# A nanobody against plastocyanin

An alanine, offering only a methyl group, sits in a surface loop of plastocyanin from Betaproteobacteria, the target here. Acidic residues follow it along the loop, and a stretch of strand lies nearby.

Target sequence: MQRRPFFGLLALPVSAAALLAPRVGAQSRAPHEVTISGMQFMPAELQVQSGETVRWTNQEKRTSHSLLFADQPESERLLPGEHWERRFDQAGDYPYVCGPHPDMKGRILVR

Starting nanobody: QVQLQESGGGLVQAGGSLRLSCAASGSDYIFVLEGWYRQAPGKEREQVAGITSKGKTYYADSVKGRFTISRDNDTVYLQMNSLKPEDTAVYYCAALVRPVDSPSELYLYWGQGTQVTVSS

Predicted starting complex, target first:
Amino acid sequence: MQRRPFFGLLALPVSAAALLAPRVGAQSRAPHEVTISGMQFMPAELQVQSGETVRWTNQEKRTSHSLLFADQPESERLLPGEHWERRFDQAGDYPYVCGPHPDMKGRILVR
Amino acid sequence: QVQLQESGGGLVQAGGSLRLSCAASGSDYIFVLEGWYRQAPGKEREQVAGITSKGKTYYADSVKGRFTISRDNDTVYLQMNSLKPEDTAVYYCAALVRPVDSPSELYLYWGQGTQVTVSS
Repeated sequence: MQRRPFFGLLALPVSAAALLAPRVGAQSRAPHEVTISGMQFMPAELQVQSGETVRWTNQEKRTSHSLLFADQPESERLLPGEHWERRFDQAGDYPYVCGPHPDMKGRILVR
Repeated sequence: QVQLQESGGGLVQAGGSLRLSCAASGSDYIFVLEGWYRQAPGKEREQVAGITSKGKTYYADSVKGRFTISRDNDTVYLQMNSLKPEDTAVYYCAALVRPVDSPSELYLYWGQGTQVTVSS
């Protein structure tokens, strides 16, 4: 059974199928999780490595929340069940609050 | 303590302009982000514009191109052009600050609010 179209692009299976096998690329790591419940960020302080992502998930039943860092605009409001992510590429200290509830505080330490 | 005092609100016809001012006092704090929020009746307070300590600015999509935030010394301004009836709200100045003697802390302070009413 001939499966080759007769296009002369001698697309050599150059260097064997092994070389043409897709390499497993850099696997994305699962984000670090922060849960929002009981009017708290849990954990309130979280250490991550540069290049890693943090996901905040609102597990409240009725209350919306947001993430307000000093270096960017306030996030969209997170309704119950919604999540928000931020990737941290530069090492540093990133304190934040909830905009509507500024006594709710958190902190991301990026190494 | 940080004190924020808004001024410049009022009644204006649609298409008009207003300039809001926010005077800040409180010398024991480092201001890291300043901005304007608004709250219309029956709605949650929302960020309208912000300016960081380094001068980077942010705007809600609903006001981009019409509103401009700026800062001069201890005063933050919101220039509001091409006003629409849906811009009617109480506008609050806000400041995100770090106390000089407790710099790992972060506090959000609000002004008392100034009413902006845009008639059609």

All structures and binding outcomes here come from computation, and none has been measured. Numbering runs sequentially along each chain, with no antibody scheme.

At the start, the binder's Val32 and Leu96 rest against that alanine, the target's Ala70. The binder's framework makes polar contacts with the target's Glu74 and Arg77, and CDR3 reaches the strand around the target's Pro95. Each trial makes its swaps in the incumbent, the best binder so far, and is compared with it.

## CDR1 and CDR2 at the target's loop

What do T52W, Y58W and L96D do together? The variant ranks worse, and no reliable pose emerges. Previously the binder's Thr52 grazed the target's Ala70, Leu96 lay against it, and Tyr58 hydrogen-bonded to the loop's backbone. Added bulk at 52 or a charge beside a methyl group could be responsible, but the swaps cannot be separated.

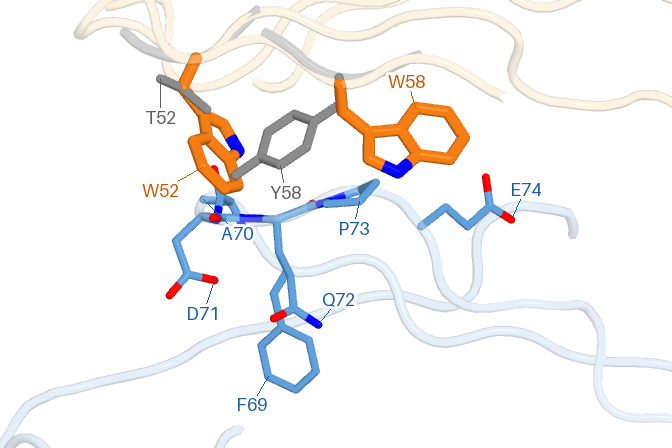
Y58W and T52W, laid onto the earlier pose, beside target residues Phe69 to Glu74, with old side chains gray, new ones orange and the target's residues blue. Only one of the repeated predictions is pictured each time, with dashes for its possible hydrogen bonds; only those that persist from model to model count as bonds in the text.

And if Y58W is paired with V32L? Predicted binding is greatly improved, and this becomes the incumbent. In CDR1, Leu32 keeps valine's contact with the target's Ala70. In CDR2, Trp58 gives up tyrosine's hydrogen bonds and lies across the target's Asp71, Gln72 and Pro73, while the binder's Lys56 gains a hydrogen bond to the Asp71 backbone. A better fit along the loop seems likely, though neither swap can claim it alone.

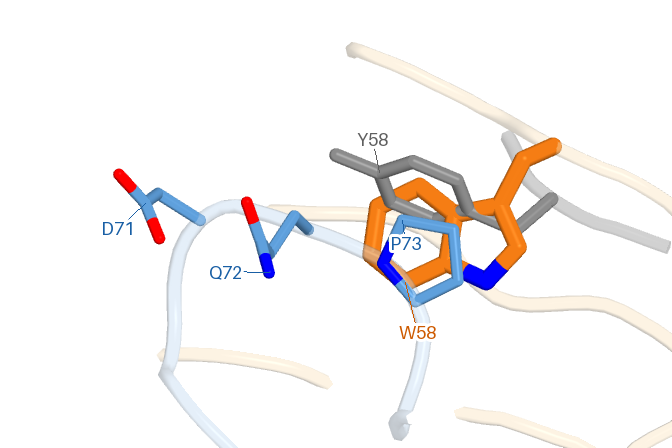
Y58W beside the target's Asp71, Gln72 and Pro73.

## CDR3 and the edges of the interface

How do L32E and L108V fare? Predicted binding is essentially unchanged, so the incumbent stays. Glu32 still touches the target's Ala70, perhaps through its carbon stem. In CDR3, the shorter Val108 keeps the target's Pro102 but loses Leu68. The binder's Arg98 gains a salt bridge with the target's Asp93 and contact with Pro95, which may offset that loss.

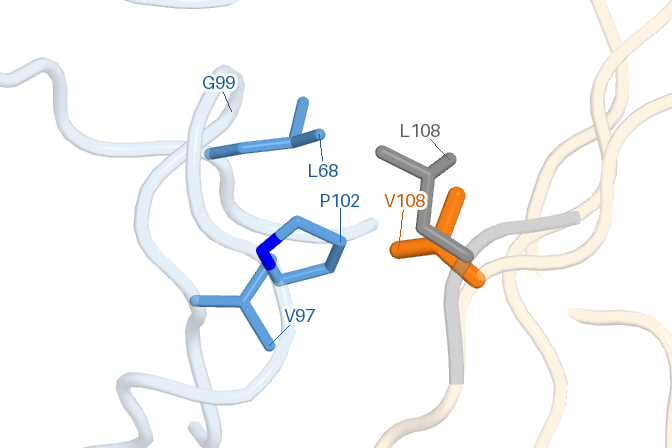
L108V among the target's Leu68, Val97, Gly99 and Pro102.

What follows from T52S with Y107T? The pair comes out behind in the prediction. The binder's Thr52 had been resting on the target's Asp71, whereas serine, a methyl group smaller, only brushes Ala70. The hydrogen bond from the binder's Lys56 also disappears. Position 107 skims the target's Lys105 either way, so the CDR2 changes are the likelier cause.

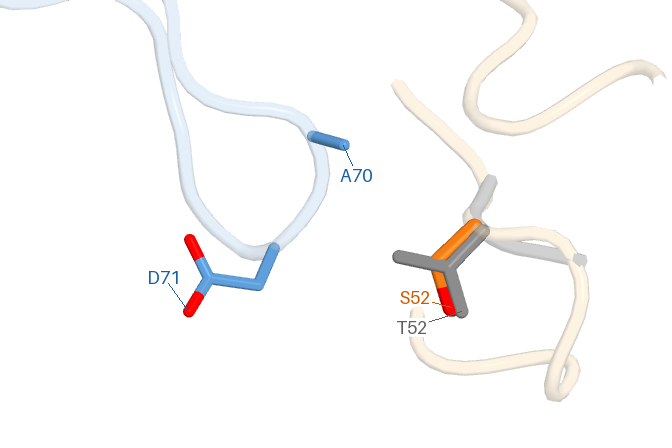
T52S near the target's Ala70 and Asp71.

What about L32I and L106V, both hydrophobic swaps? This variant is inferior by the score. Ile32 meets the target's Ala70 as leucine did. The binder's Leu106, however, spanned the target's Pro95, Tyr96 and Val97, and valine reaches only Pro95. Its backbone hydrogen bond to the target's Lys105 survives, and the binder's Leu96 and Leu108 pick up Val97, apparently without making up for the shorter side chain.

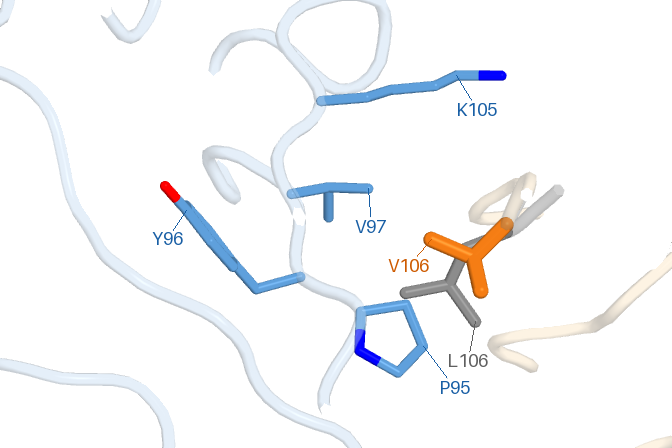
L106V against the target's Pro95, Tyr96, Val97 and Lys105.

Where does W58Y with Y107D land? It ranks worse. Asp107 turns a glancing contact with the target's Lys105 into a salt bridge, but exposed charge pairs often gain little over contact with water. Tyr58 hydrogen-bonds to the backbone of the target's Asp71, while the binder's Lys56 stops doing so, suggesting an exchange with no net benefit.

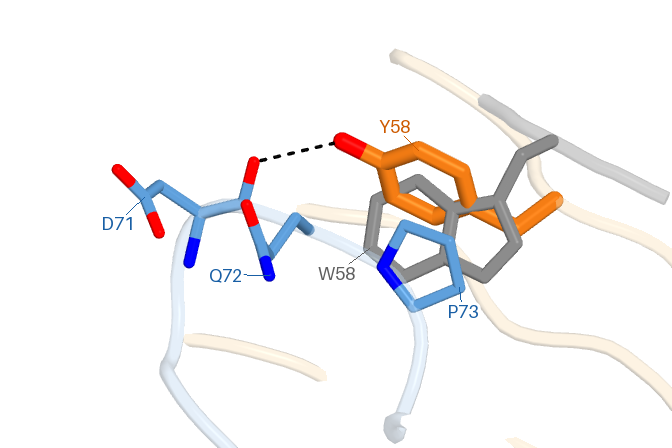
W58Y beside the target's Asp71, Gln72 and Pro73.

What happens with L33F, L96I and L106R? Predicted binding is sharply reduced, and the complex can no longer be modelled with confidence. The original leucines all had nonpolar partners on the target: Ala70 for position 33, Leu68 and Ala70 for 96, and the Pro95 strand for 106. Changing bulk, branching and charge at once plausibly disrupts that fit.

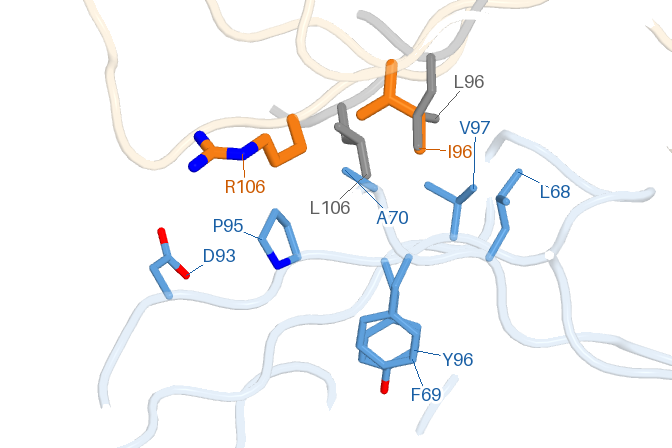
L106R and L96I with the target's Leu68 to Ala70, Asp93 and Pro95 to Val97.

What comes of S53R and E105D? They come out ahead in the prediction, and both enter the incumbent. Neither position, in CDR2 and CDR3 respectively, holds a steady contact with the target before or after. The binder's framework residue Arg45 gains a salt bridge with the target's Glu74, but any link to the swaps is indirect.

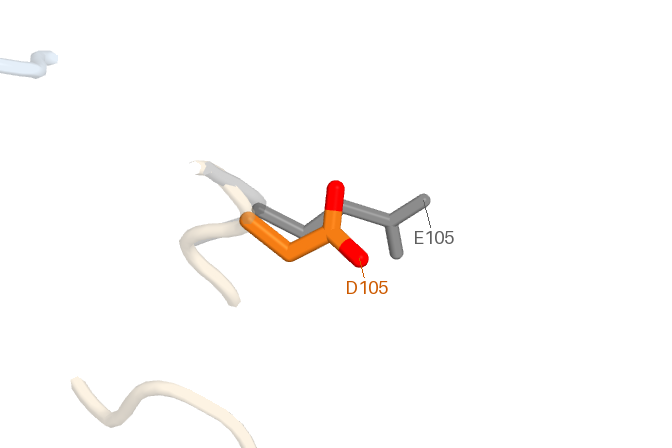
E105D, with no target residue close enough to be drawn.

## The binder's Leu33 and Leu106

How does the interface take L33N and L106T? It ranks far worse. Asn33 stays against the target's Ala70 and adds hydrogen bonds to the backbone of Phe69 and Ala70. Thr106 loses the target's Tyr96, the binder's Leu96 loses the target's Leu68, and the Arg45 salt bridge goes. The new hydrogen bonds may not repay the cost of stripping water from polar groups.

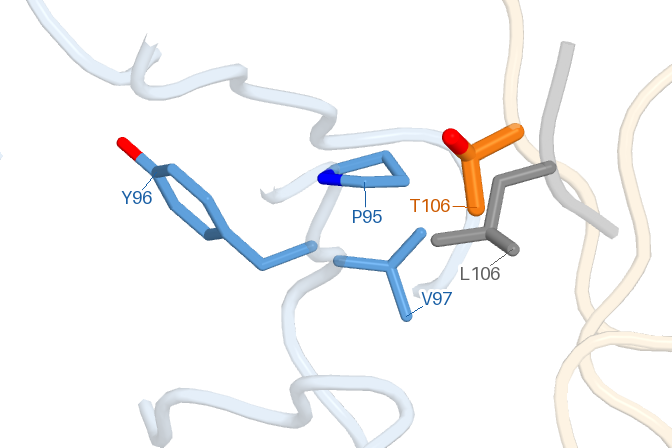
L106T against the target's Pro95, Tyr96 and Val97.

Suppose L106T comes with S104G instead? Predicted binding is reduced. The binder's Ser104 had no steady partner, and glycine just grazes the target's Arg107. Of the strand residues leucine covered, Thr106 retains only the target's Pro95. As with valine, a short, branched side chain seems to cover too little.

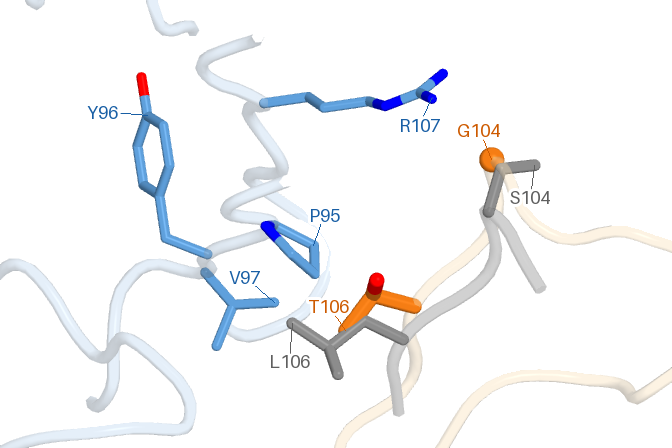
L106T and S104G near the target's Pro95, Tyr96, Val97 and Arg107.

What if T52I joins L33N and L106T? The trio falls far behind in the prediction. Ile52 touches the target's Asp71 as threonine did, and Asn33 bonds to the backbone of the target's Phe69 and Gln72. Thr106 keeps only its backbone hydrogen bond, while the binder's Arg45 and Lys56 lose their polar links. The other two swaps already fared this poorly together, so isoleucine's effect is unclear.

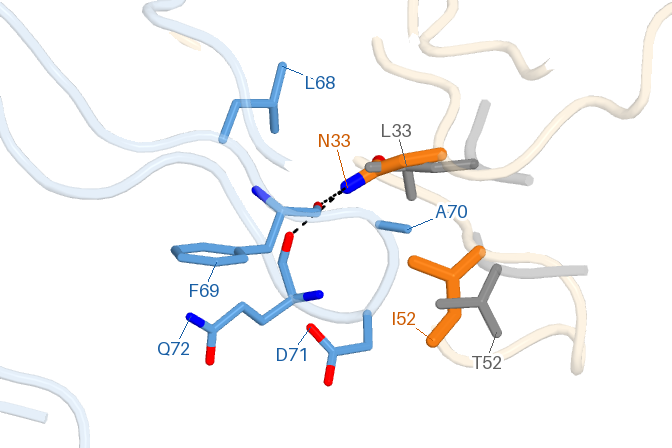
L33N and T52I along the target's Leu68 to Gln72.

And L33N with S104G, leaving position 106 alone? The result is inferior by the score. Asn33 hydrogen-bonds to the backbone of the target's Ala70, Gly104 brushes the target's Pro95, and the binder's Arg45 loses its salt bridge. With Leu106 intact, suspicion falls on asparagine, although glycine could contribute by loosening CDR3.

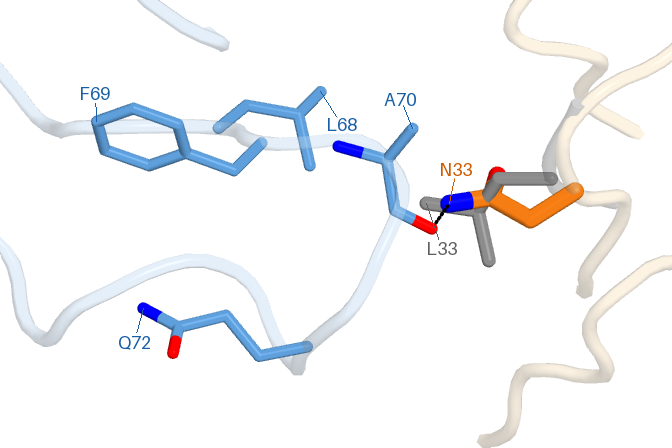
L33N near the target's Leu68, Phe69, Ala70 and Gln72.

## The aromatic side chains and their neighbours

What is the effect of L32H, W58F and Y107F? The variant ranks about level, and the incumbent stays. His32 has only slight contact with the target's Ala70. Phe58 lets go of the target's Asp71 but keeps Gln72 and Pro73, and Phe107 skims the target's Lys105 as tyrosine did. The binder's Arg98 gains a salt bridge as Arg45 loses one. These positions appear tolerant, unless opposing effects cancel.

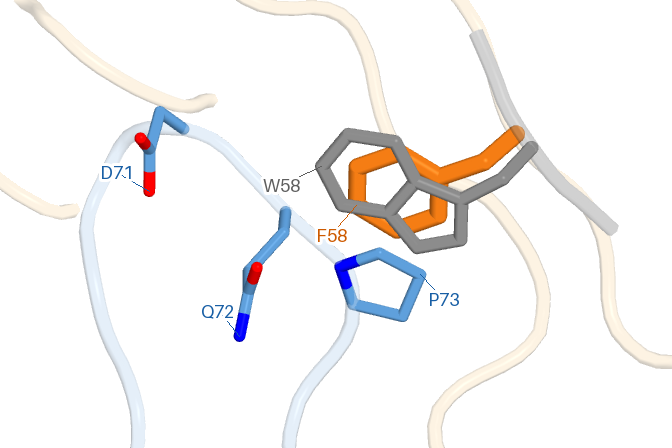
W58F beside the target's Asp71, Gln72 and Pro73.

How does Y107F do alongside L108H? Predicted binding drops steeply. Position 107 is as peripheral as before, and His108 still touches the target's Leu68 and Pro102. However, the binder's Leu96 loses the target's Leu68, and the Arg45 salt bridge disappears. Since Y107F just appeared in a level result, histidine is the likelier cause, its polar ring perhaps fitting this nonpolar patch poorly.

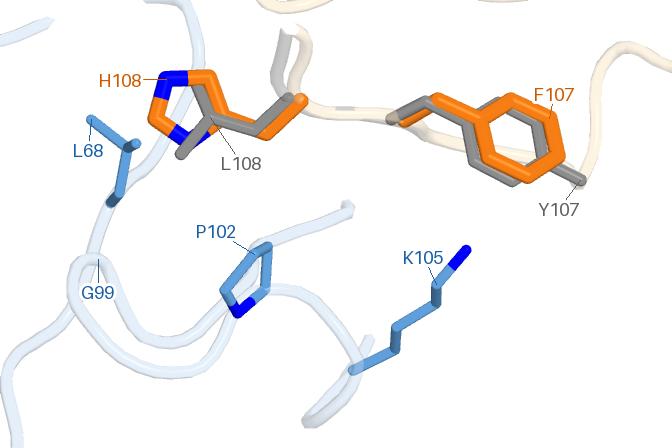
L108H and Y107F near the target's Leu68, Gly99, Pro102 and Lys105.

What does I30T with L106T bring? It ranks worse. Position 30, in CDR1, has no lasting target contact in either form. Thr106 again loses the target's Tyr96 and Val97, and the binder's Leu96 shifts from the target's Leu68 to Val97. A salt bridge from the binder's Arg98 to the target's Asp93 does not rescue the variant, which again points to leucine's reach at 106.

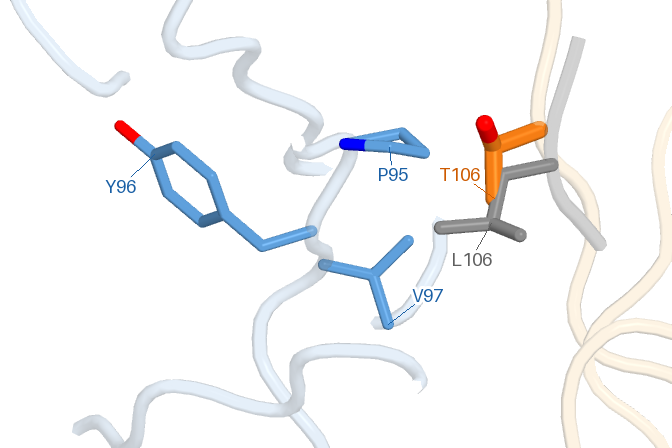
L106T against the target's Pro95, Tyr96 and Val97.

What of F31I, W58F and D101S together? This combination is superior by the score and becomes the incumbent. Phe58 retains the target's Gln72 and Pro73 without Asp71, while binder positions 31 and 101 stay out of steady contact. The Arg45 salt bridge is lost, so it appears dispensable. The contacts do not explain the gain.

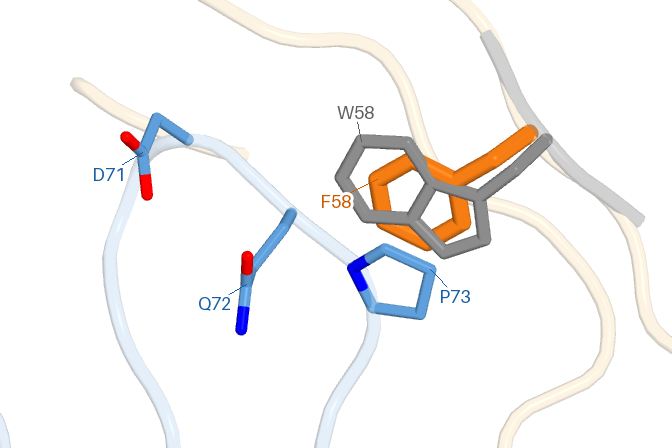
W58F beside the target's Asp71, Gln72 and Pro73.

How do L33N and F58W compare? They come out far behind in the prediction. Trp58 touches the target's Gln72 and Pro73, just as phenylalanine did, and Asn33 again bonds to the backbone of the target's Phe69 and Ala70. Tryptophan served in earlier incumbents, while every variant with Asn33 has lost ground, so the missing leucine is the stronger suspect.

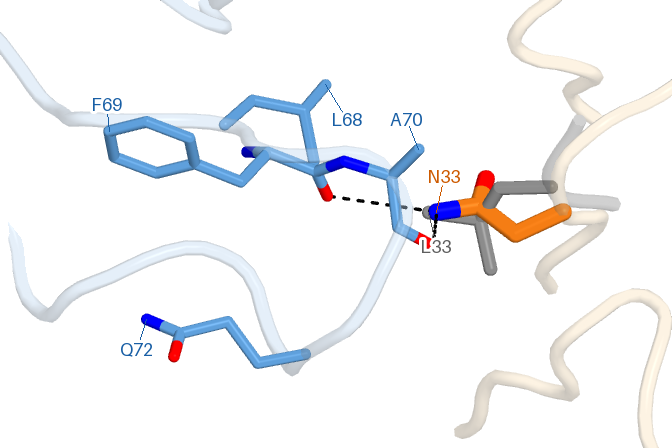
L33N near the target's Leu68, Phe69, Ala70 and Gln72.

## The whole interface

The best design overall carries F31I, V32L, S53R, Y58F, D101S and E105D. It ranks far better than the start, and its interface is predicted with confidence.

Final nanobody: QVQLQESGGGLVQAGGSLRLSCAASGSDYIILLEGWYRQAPGKEREQVAGITRKGKTFYADSVKGRFTISRDNDTVYLQMNSLKPEDTAVYYCAALVRPVSSPSDLYLYWGQGTQVTVSS

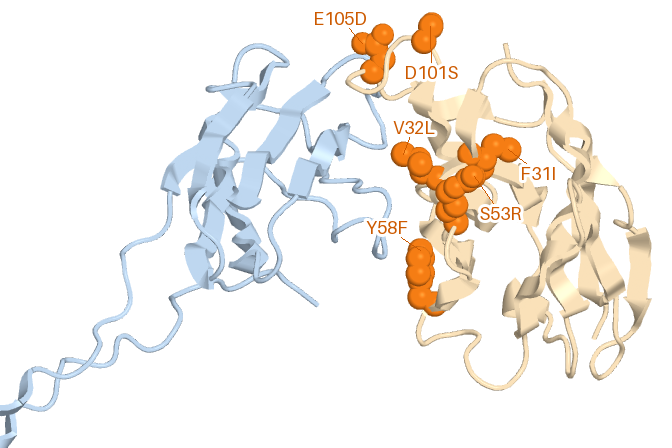
The final complex, with the target pale blue, the binder pale orange and side chains that differ from the start as orange spheres.

The predictions favor nonpolar cover for the target's Leu68, Ala70, Pro102 and the strand from Pro95 to Val97, supplied by leucines at binder positions 33, 96, 106 and 108. Position 106 appears to need leucine's length, while position 32 is more forgiving.

Along the target's loop, they favor phenylalanine or tryptophan at binder position 58 over Gln72 and Pro73, with Thr52 and Lys56 meeting Asp71. The binder's Tyr37, Gln47 and Glu44, never swapped, provide polar contacts with the target's Glu74 and Arg77.

The predictions argue against asparagine at binder position 33, short or charged side chains at 106 and histidine at 108, although each was tried only alongside other swaps. Above all, they discourage giving up a well-fitted leucine for an extra hydrogen bond.